The target was a site-specific recombinase of the phage integrase family from Actinomycetes, or possibly one domain of it. Its site combined an acidic helix and the following loop with a neighboring patch of arginines and hydrophobic side chains.

Target sequence: MRLMVRMAAELGMRRGEVARAHTRDLVRDLAGWSLVVHGKGGKTRVIPLPHSLADELLDHDPGFFFPGADHGHLSPAWVGKLVGRALPEGVTMHALRHAFASTGFARTRNLVAVQRALGHASPSTTLRYILVPDDDVREVVEAIA

The binder was an antibody Fv, numbered sequentially along each chain.

Starting design: VH: QVQLQESGPGLVKPSETLSLTCTVSGFSVTEKGFHWVRQAPGKGLEWLGVIYPDGGTYYNTPFTSRLTISVDTSKNQFSLKLSSVTAADTAVYYCARLNVNRGSHWGQGTLVTVSS VL: EIVLTQSPDFQSVTPKEKVTITCRASQSVGARLHWYQQKPDQSPKLLIKHVDELESGIPSRFSGSGSGTDFTLTINSLEAEDAATYYCQQSYSELRTFGQGTKLEIK

Predicted structure:
């Protein structure tokens, strides 16, 4: 249960993506460990893992991280229910993904990176989660002068 | 500190059932999977199977009809039963924790001889 | 079933020389490939986890490399105490497998 919350909050994953996560999705590159996230419609993205989360995921035995009767894993609906029970009243798993997007943009100012982490096909979808300050528009204009 | 200790009869007659127990200390059998591995004299390591905390098991293919691995959480033990043994089942049997992230832990091994 | 094939099966080596042992998987195991050392009459001992991560207490002369299906264990300056049998092992599948082993002896 705590791991589900971490994946949603720290990686911005949807409930279905959390439900389908499997130890085979852990991949390694020169910079460290990453998770291959299998999104809707067969789309995939690769999200670098924070070290403490990577250590926790690597500690799992081979298989789905959340085993169940839905093709070997928990259903997305059940994941959403379990995460909802672990969160404060009125906070949902959807809110964790929203917080990931808004916090990630606020700290990095990199809309494209946030879009890629969330698996959005269009920047307009990502913009629904974040606010671009007018100061940023002035900076673009002033950089040309 | 994780410790594993195999126990059981060292001699088993052909066609009977080989039965071993692994006693685990320093770690709960309810947290991760535990494995049986064997090694015939002069031969390599052969993975037999694993039991997970939920009672789920996976067995190496040649053993699916003869092998049973079970867990007793009240005693912090897990067990192996191998039915219809032959001389080919003579080996040193190890219980092990193969979760390498926190290190690998093996029992000392116990020789089981299948002989009349 | 994922088959791990080691090469060579046996090697007689001189102290201080570099030793290379290979492990080839029948399908990709990603980075879930580990190396064990087993000395006579002892239980196996983990040397390297996840291809190249040296286990605590293992001398730095041991190293690992590779990815996917092709992996290598290297001993850069062989010591007499390294005479043992070496096994690769994959944890990509629920069905674990070991390589057949590589026995190193000192000349």
């Amino acid at each position: 249960m705590r791991l589900m919350v971490r994946m949603a909050a720290e990686l911005g994953m949807r409930r279905g993506e959390v439900a389908r996560a499997h130890t085979r999705d852990l991949v390694r590159d020169l910079a460290g460990w990453s998770l291959v996230v299998h999104g809707k419609g067969g789309k995939t993205r690769v999200i670098p893992l924070p070290h403490s989360l990577a250590d926790e995921l690597l500690d799992h035995d081979p298989g789905f991280f959340f085993p169940g009767a839905d093709h070997g894993h928990l259903s997305p609906a059940w994941v959403g229910k379990l995460v909802g029970r672990a969160l404060p009243e009125g906070v949902t798993m959807h809110a964790l993904r929203h917080a990931f997007a808004s916090t990630g943009f606020a700290r990095t100012r990199n809309l494209v990176a946030v879009q890629r982490a969330l698996g959005h096909a269009s920047p307009s979808t990502t913009l629904r989660y974040i606010l671009v300050p007018d100061d940023d528009v002035r900076e673009v204009v002033e950089a040309i002068a | 500190q994780v410790q594993l200790q195999e126990s059981g009869p060292g001699l088993v007659k052909p066609s009977e059932t080989l039965s071993l127990t692994c006693t685990v200390s320093g770690f709960s059998v309810t947290e991760k999977g535990f494995h049986w591995v064997r090694q015939a004299p002069g031969k390599g390591l052969e993975w037999l199977g694993v039991i997970y905390p939920d009672g789920g098991t996976y067995y190496n293919t040649p053993f699916t009809s003869r092998l049973t691995i079970s867990v007793d959480t009240s005693k912090n033990q897990f067990s192996l039963k191998l039915s219809s043994v032959t001389a080919a089942d003579t080996a040193v049997y190890y219980c092990a924790r193969l979760n390498v992230n926190r290190g690998s832990h093996w029992g000392q091994g116990t020789l089981v001889t299948v002989s009349s | 079933e994922i088959v791990l094939t080691q090469s060579p099966d046996f090697q007689s080596v001189t102290p201080k020389e570099k030793v290379t042992i290979t492990c080839r998987a029948s399908q990709s195991v990603g980075a879930r490939l580990h190396w064990y050392q087993q000395k006579p009459d002892q239980s196996p001992k983990l040397l390297i986890k996840h291809v190249d991560e040296l286990e605590s207490g293992i001398p730095s002369r041991f190293s690992g490399s590779g990815s996917g299906t092709d992996f290598t264990l290297t001993i850069n300056s062989l010591e007499a105490e390294d005479a043992a049998t070496y096994y690769c092992q994959q944890s990509y599948s629920e069905l674990r497998t070991f390589g057949q082993g590589t026995k190193l002896e000192i000349k």

All structures and binding effects here were predicted from modelled interfaces, not measured. Each round tested a variant of the template, meaning the best design up to that point.

Round 1 tested light Y92T, under which the predicted interface became far weaker. The CDR-L3 tyrosine had rested against target R24, and with threonine the binder could not be placed reliably. A short, branched side chain probably could not replace the broad ring against the arginine. The starting design remained the template.

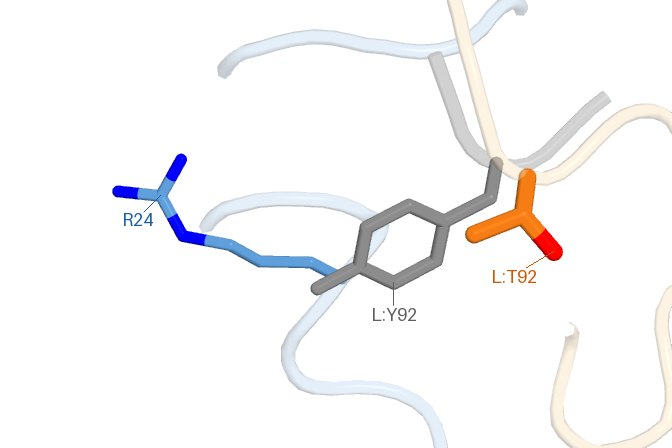
Light Y92T is shown with the old side chain in gray, the new one in orange and target R24 in blue. The close-ups each come from a single predicted structure, whose polar contacts are dashed; a bond that most other predictions lack is treated as absent in the text.

In round 2, introducing heavy N101Q greatly increased predicted affinity. The CDR-H3 asparagine had contacted only target L58. Glutamine kept that contact, reached target D59 and hydrogen-bonded to target D55, although heavy K32 lost its bond to the target D59 backbone. The extra methylene likely brought the amide within reach of the helix's carboxylate. This variant became the template.

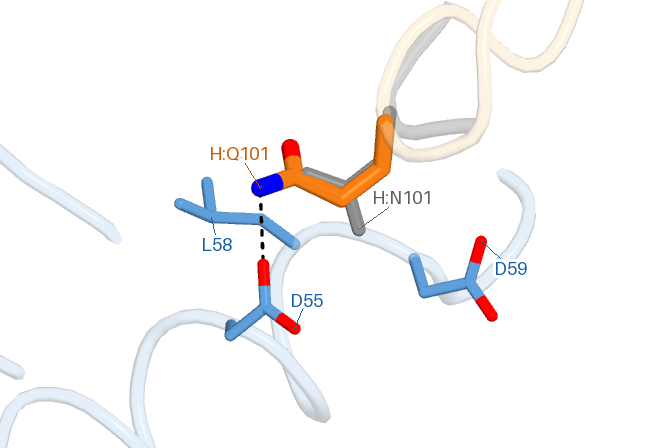
Heavy N101Q is shown beside target D55, L58 and D59.

Round 3's substitution, heavy Q101Y, made the binder far inferior to the template in computed binding. No dependable binding arrangement emerged to replace glutamine's contacts with target D55, L58 and D59. The rigid ring was presumably too bulky for a place that suited a flexible amide, and glutamine stayed.

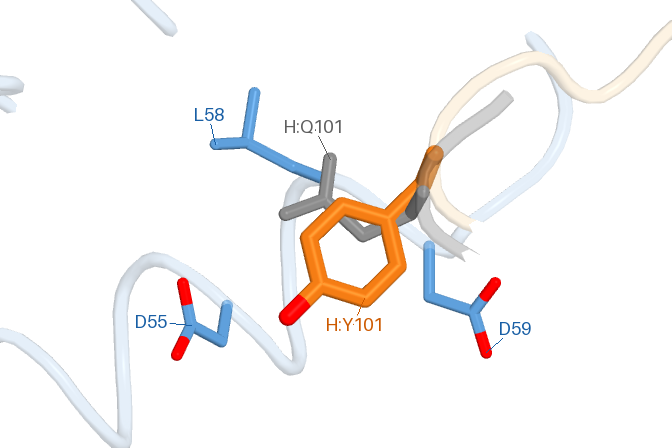
Heavy Q101Y is shown with target D55, L58 and D59.

With heavy Y52K+Q101Y in round 4, modelled binding appeared greatly diminished. In the template, heavy Y52 had lain against target D61 and heavy Q101 along the acidic helix, but the variant's placement was uncertain. Heavy Q101Y had caused a large loss by itself, so the lysine could not be judged. Neither substitution was kept.

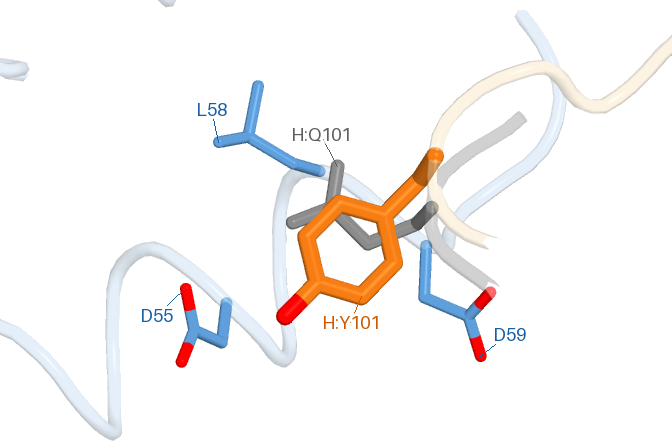
Heavy Q101Y, one of the paired substitutions, is shown with target D55, L58 and D59.

For round 5, modelling suggested that with heavy S104N + light R32M the binder retained about the same affinity. Neither residue at heavy 104 made a lasting target contact. In CDR-L1, arginine had only grazed target L26, W33 and L58, whereas methionine settled against the first two, a reasonable hydrophobic match. Heavy K32 also regained its bond to the target D59 backbone. These contacts brought no clear benefit, and the template stood.

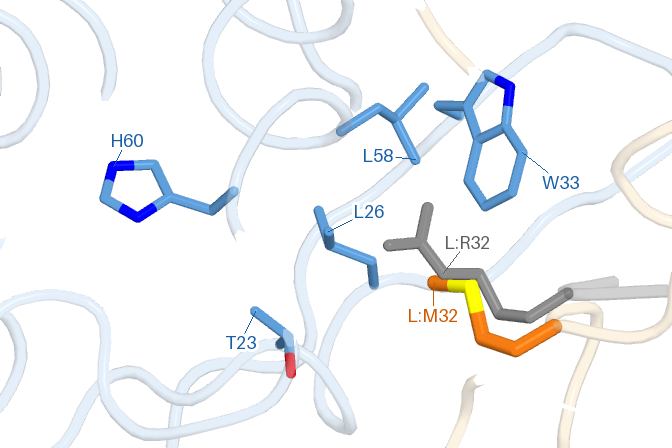
Light R32M is shown among target T23, L26, W33, L58 and H60.

Under heavy Y52R, in round 6, the predicted interface became stronger. Arginine preserved the CDR-H2 tyrosine's contact with target D61, reached target P67 and hydrogen-bonded to the target P62 backbone. Heavy D54 also met target P67, heavy R97 formed a salt bridge with target D61, and heavy N99 bonded to the target H60 backbone, while heavy K32 lost its packing against target D59. Replacing the stiff ring may have let the surrounding loops fit more closely. The substitution was carried forward.

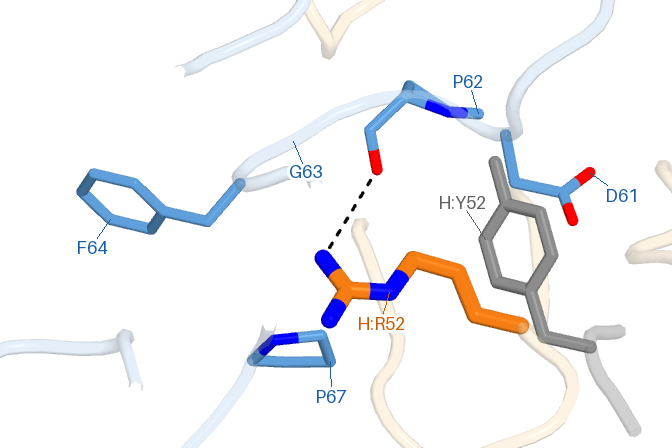
Heavy Y52R is shown with target D61, P62, G63, F64 and P67.

Introducing light R96F in round 7 left predicted affinity essentially unchanged. Both side chains lay against target P62, suggesting that this CDR-L3 contact needed no charge. Heavy R97's bridge to target D61 and heavy N99's bond to target H60 disappeared without an evident net cost. The template was kept.

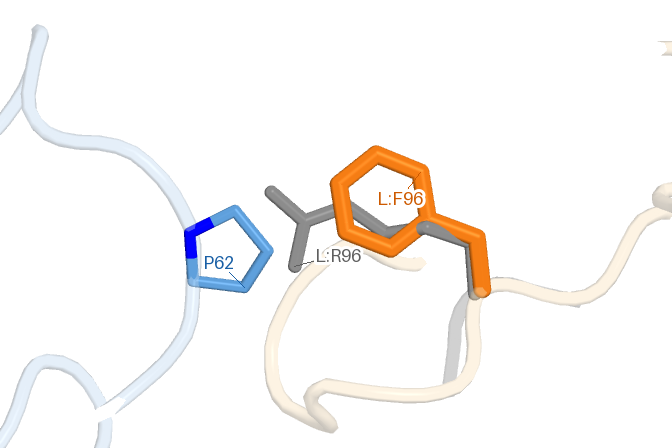
Light R96F is shown next to target P62.

In round 8, heavy N99P made the binder superior to the template in expected binding. The CDR-H3 asparagine had hydrogen-bonded to the backbone of target D59 and H60, while proline kept only the packing against target D59. New hydrogen bonds linked heavy H35 to target D61, and heavy K32 and R102 to target D59. Heavy R97's bridge to target D61 was lost, as were light E94's bond to target H22 and light R96's contact with target P62. Proline may have favored a loop shape that served its neighbors, and it joined the template.

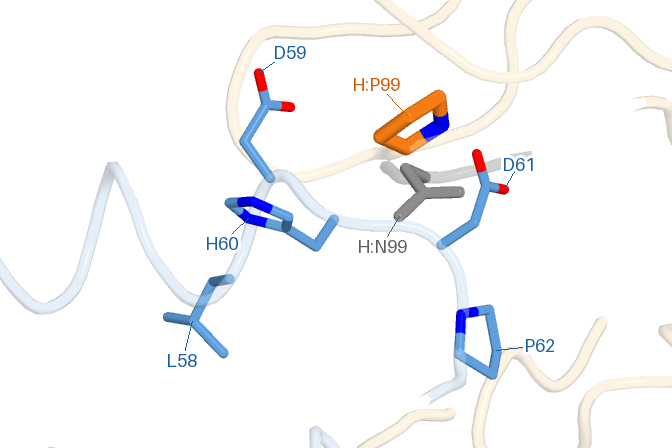
Heavy N99P is shown along target L58 through P62.

Modelling of heavy P99T in round 9 suggested that the binder roughly retained its affinity. Threonine added a hydrogen bond to target D59 and extended the packing to target H60 and D61, while heavy R102's backbone bond to target D59 vanished. These changes may have offset each other. Proline stayed, though its ring was apparently not essential.

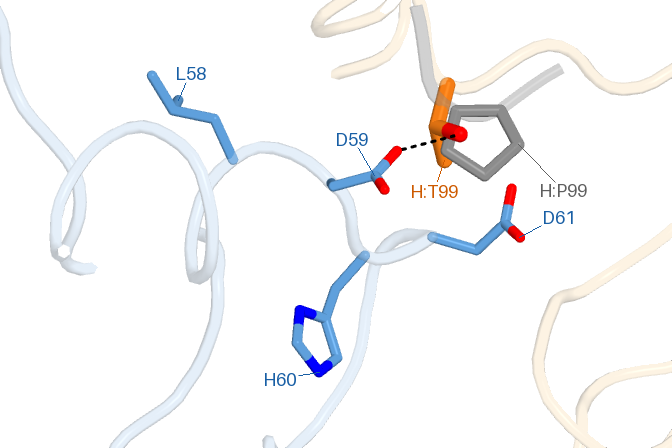
Heavy P99T is shown with target L58, D59, H60 and D61.

Round 10 tested heavy R52K+Q101N, under which the computed interface became weaker. Lysine bonded to the target P62 backbone, where arginine now only brushed target P62 and G63. Asparagine still contacted target L58 and D59, but bonded to the backbone of target D55 instead of its side chain and no longer packed against it. Heavy H35 lost its bond to target D61, and light R96 returned to target P62. Round 2 made the shorter amide a plausible cause, but the two effects were not separated. Both substitutions were dropped.

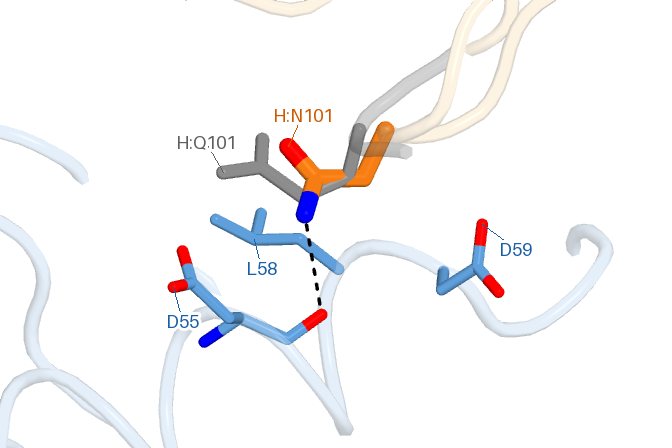
Heavy Q101N is shown beside target D55, L58 and D59.

Introducing light D52E in round 11 left predicted affinity about the same. Either acid in CDR-L2 formed a salt bridge with target R28. The longer glutamate also leaned against it, but light E53 lost its own bridge to that arginine, suggesting an even trade. Heavy R102 additionally touched target E56. Aspartate was retained.

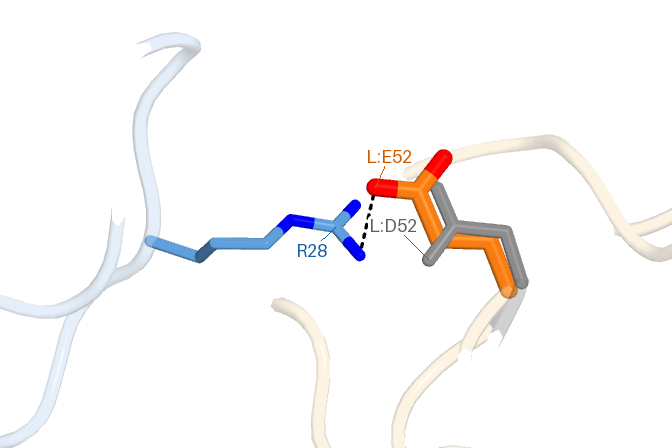
Light D52E is shown next to target R28.

In round 12, light R32M+R96I made the binder superior to the template in modelled binding. Light R32 had contacted target W33, and methionine covered both target W33 and L26. Light R96, by now salt-bridged to target D61, gave way to an isoleucine that only skimmed target P62. Heavy R97 took up a bridge to target D61 and bonded to the target D59 backbone, and heavy P99 reached target D61. Heavy K32 and R102 lost hydrogen bonds to target D59, and light H50 left target L58. Better hydrophobic cover and rearranged charge pairs might both have helped, but neither substitution was tested alone. The pair entered the template.

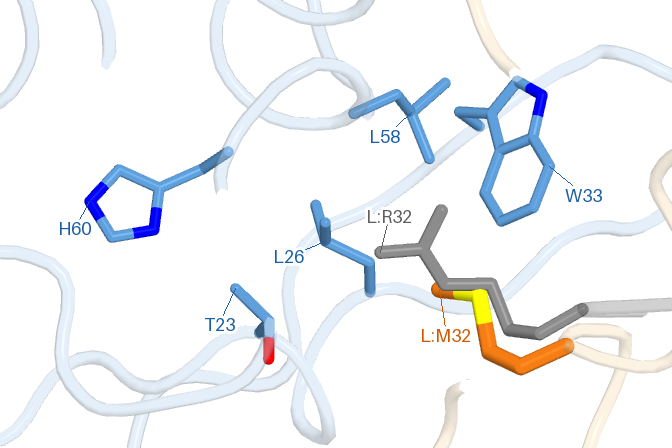
Light R32M is shown with target T23, L26, W33, L58 and H60.

In the presence of light S93D, in round 13, predicted binding appeared unaffected. Serine and aspartate each made only glancing contact with target P62, as would suit a peripheral position. Light E94 gained a salt bridge with target R24 to no clear advantage, and serine stayed.

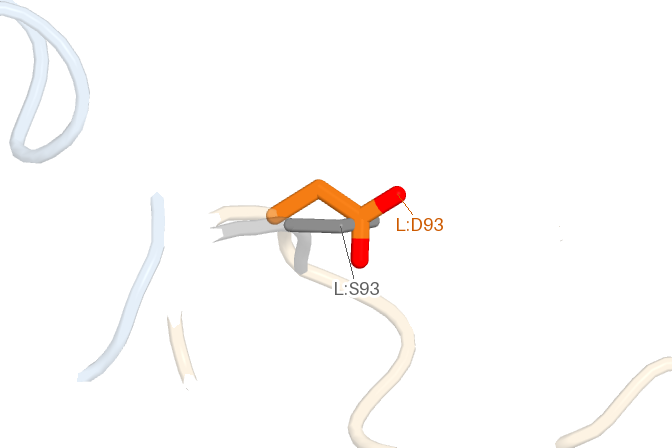
Light S93D is shown with no target residue near enough to draw.

For heavy R52L in round 14, modelling suggested that the binder kept about the same affinity. Arginine now scarcely reached target P67, whereas leucine rested against target D61. Positive charge therefore seemed unnecessary here, at least in this template, which was left unchanged.

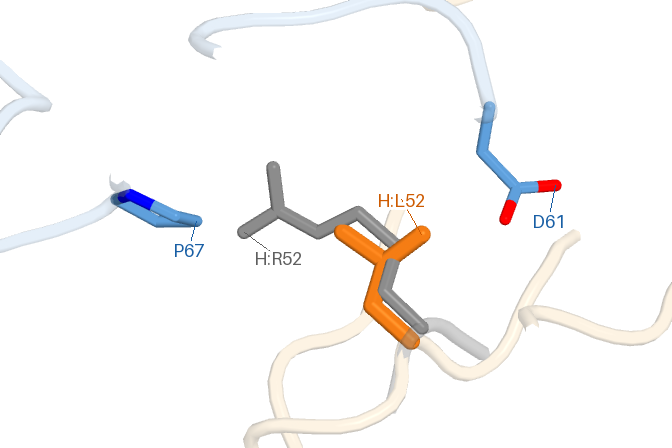
Heavy R52L is shown with target D61 and P67.

The best design overall came from round 12 and carried heavy Y52R+N99P+N101Q with light R32M+R96I. Its predicted binding was far better than the starting design's, and its interface was modelled with confidence.

Final design: VH: QVQLQESGPGLVKPSETLSLTCTVSGFSVTEKGFHWVRQAPGKGLEWLGVIRPDGGTYYNTPFTSRLTISVDTSKNQFSLKLSSVTAADTAVYYCARLPVQRGSHWGQGTLVTVSS VL: EIVLTQSPDFQSVTPKEKVTITCRASQSVGAMLHWYQQKPDQSPKLLIKHVDELESGIPSRFSGSGSGTDFTLTINSLEAEDAATYYCQQSYSELITFGQGTKLEIK

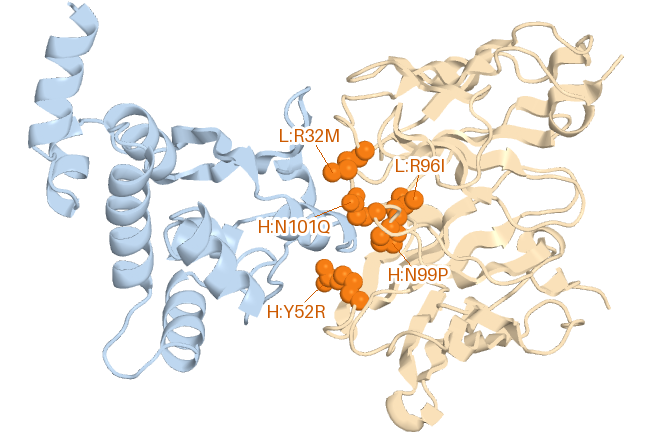
The whole final complex is shown with the target in pale blue, the binder in pale orange and the side chains that differ from the start as orange spheres.

Overall, the predictions favored basic and hydrogen-bonding heavy-chain residues over the target's acidic stretch. Heavy K32, R97 and R102 converged on target D59, with heavy R102 also pairing with target D55 and E56. Target D61 was held by heavy R97, heavy H35 and the heavy G33 backbone. The clearest preference was glutamine at heavy 101, apparently for its reach to target D55. Heavy 99 favored a compact proline or threonine over asparagine, and heavy 52 favored arginine over tyrosine, with leucine later doing as well.

On the light chain, the predictions favored acids at light 52 and 53 facing target R28, light A31 and H50 against target W33, and tyrosine at light 92 against target R24. Nonpolar methionine at light 32 and isoleucine at light 96 were supported as a pair. The choices to avoid were threonine at light 92 and either a bulky ring or the shorter amide at heavy 101.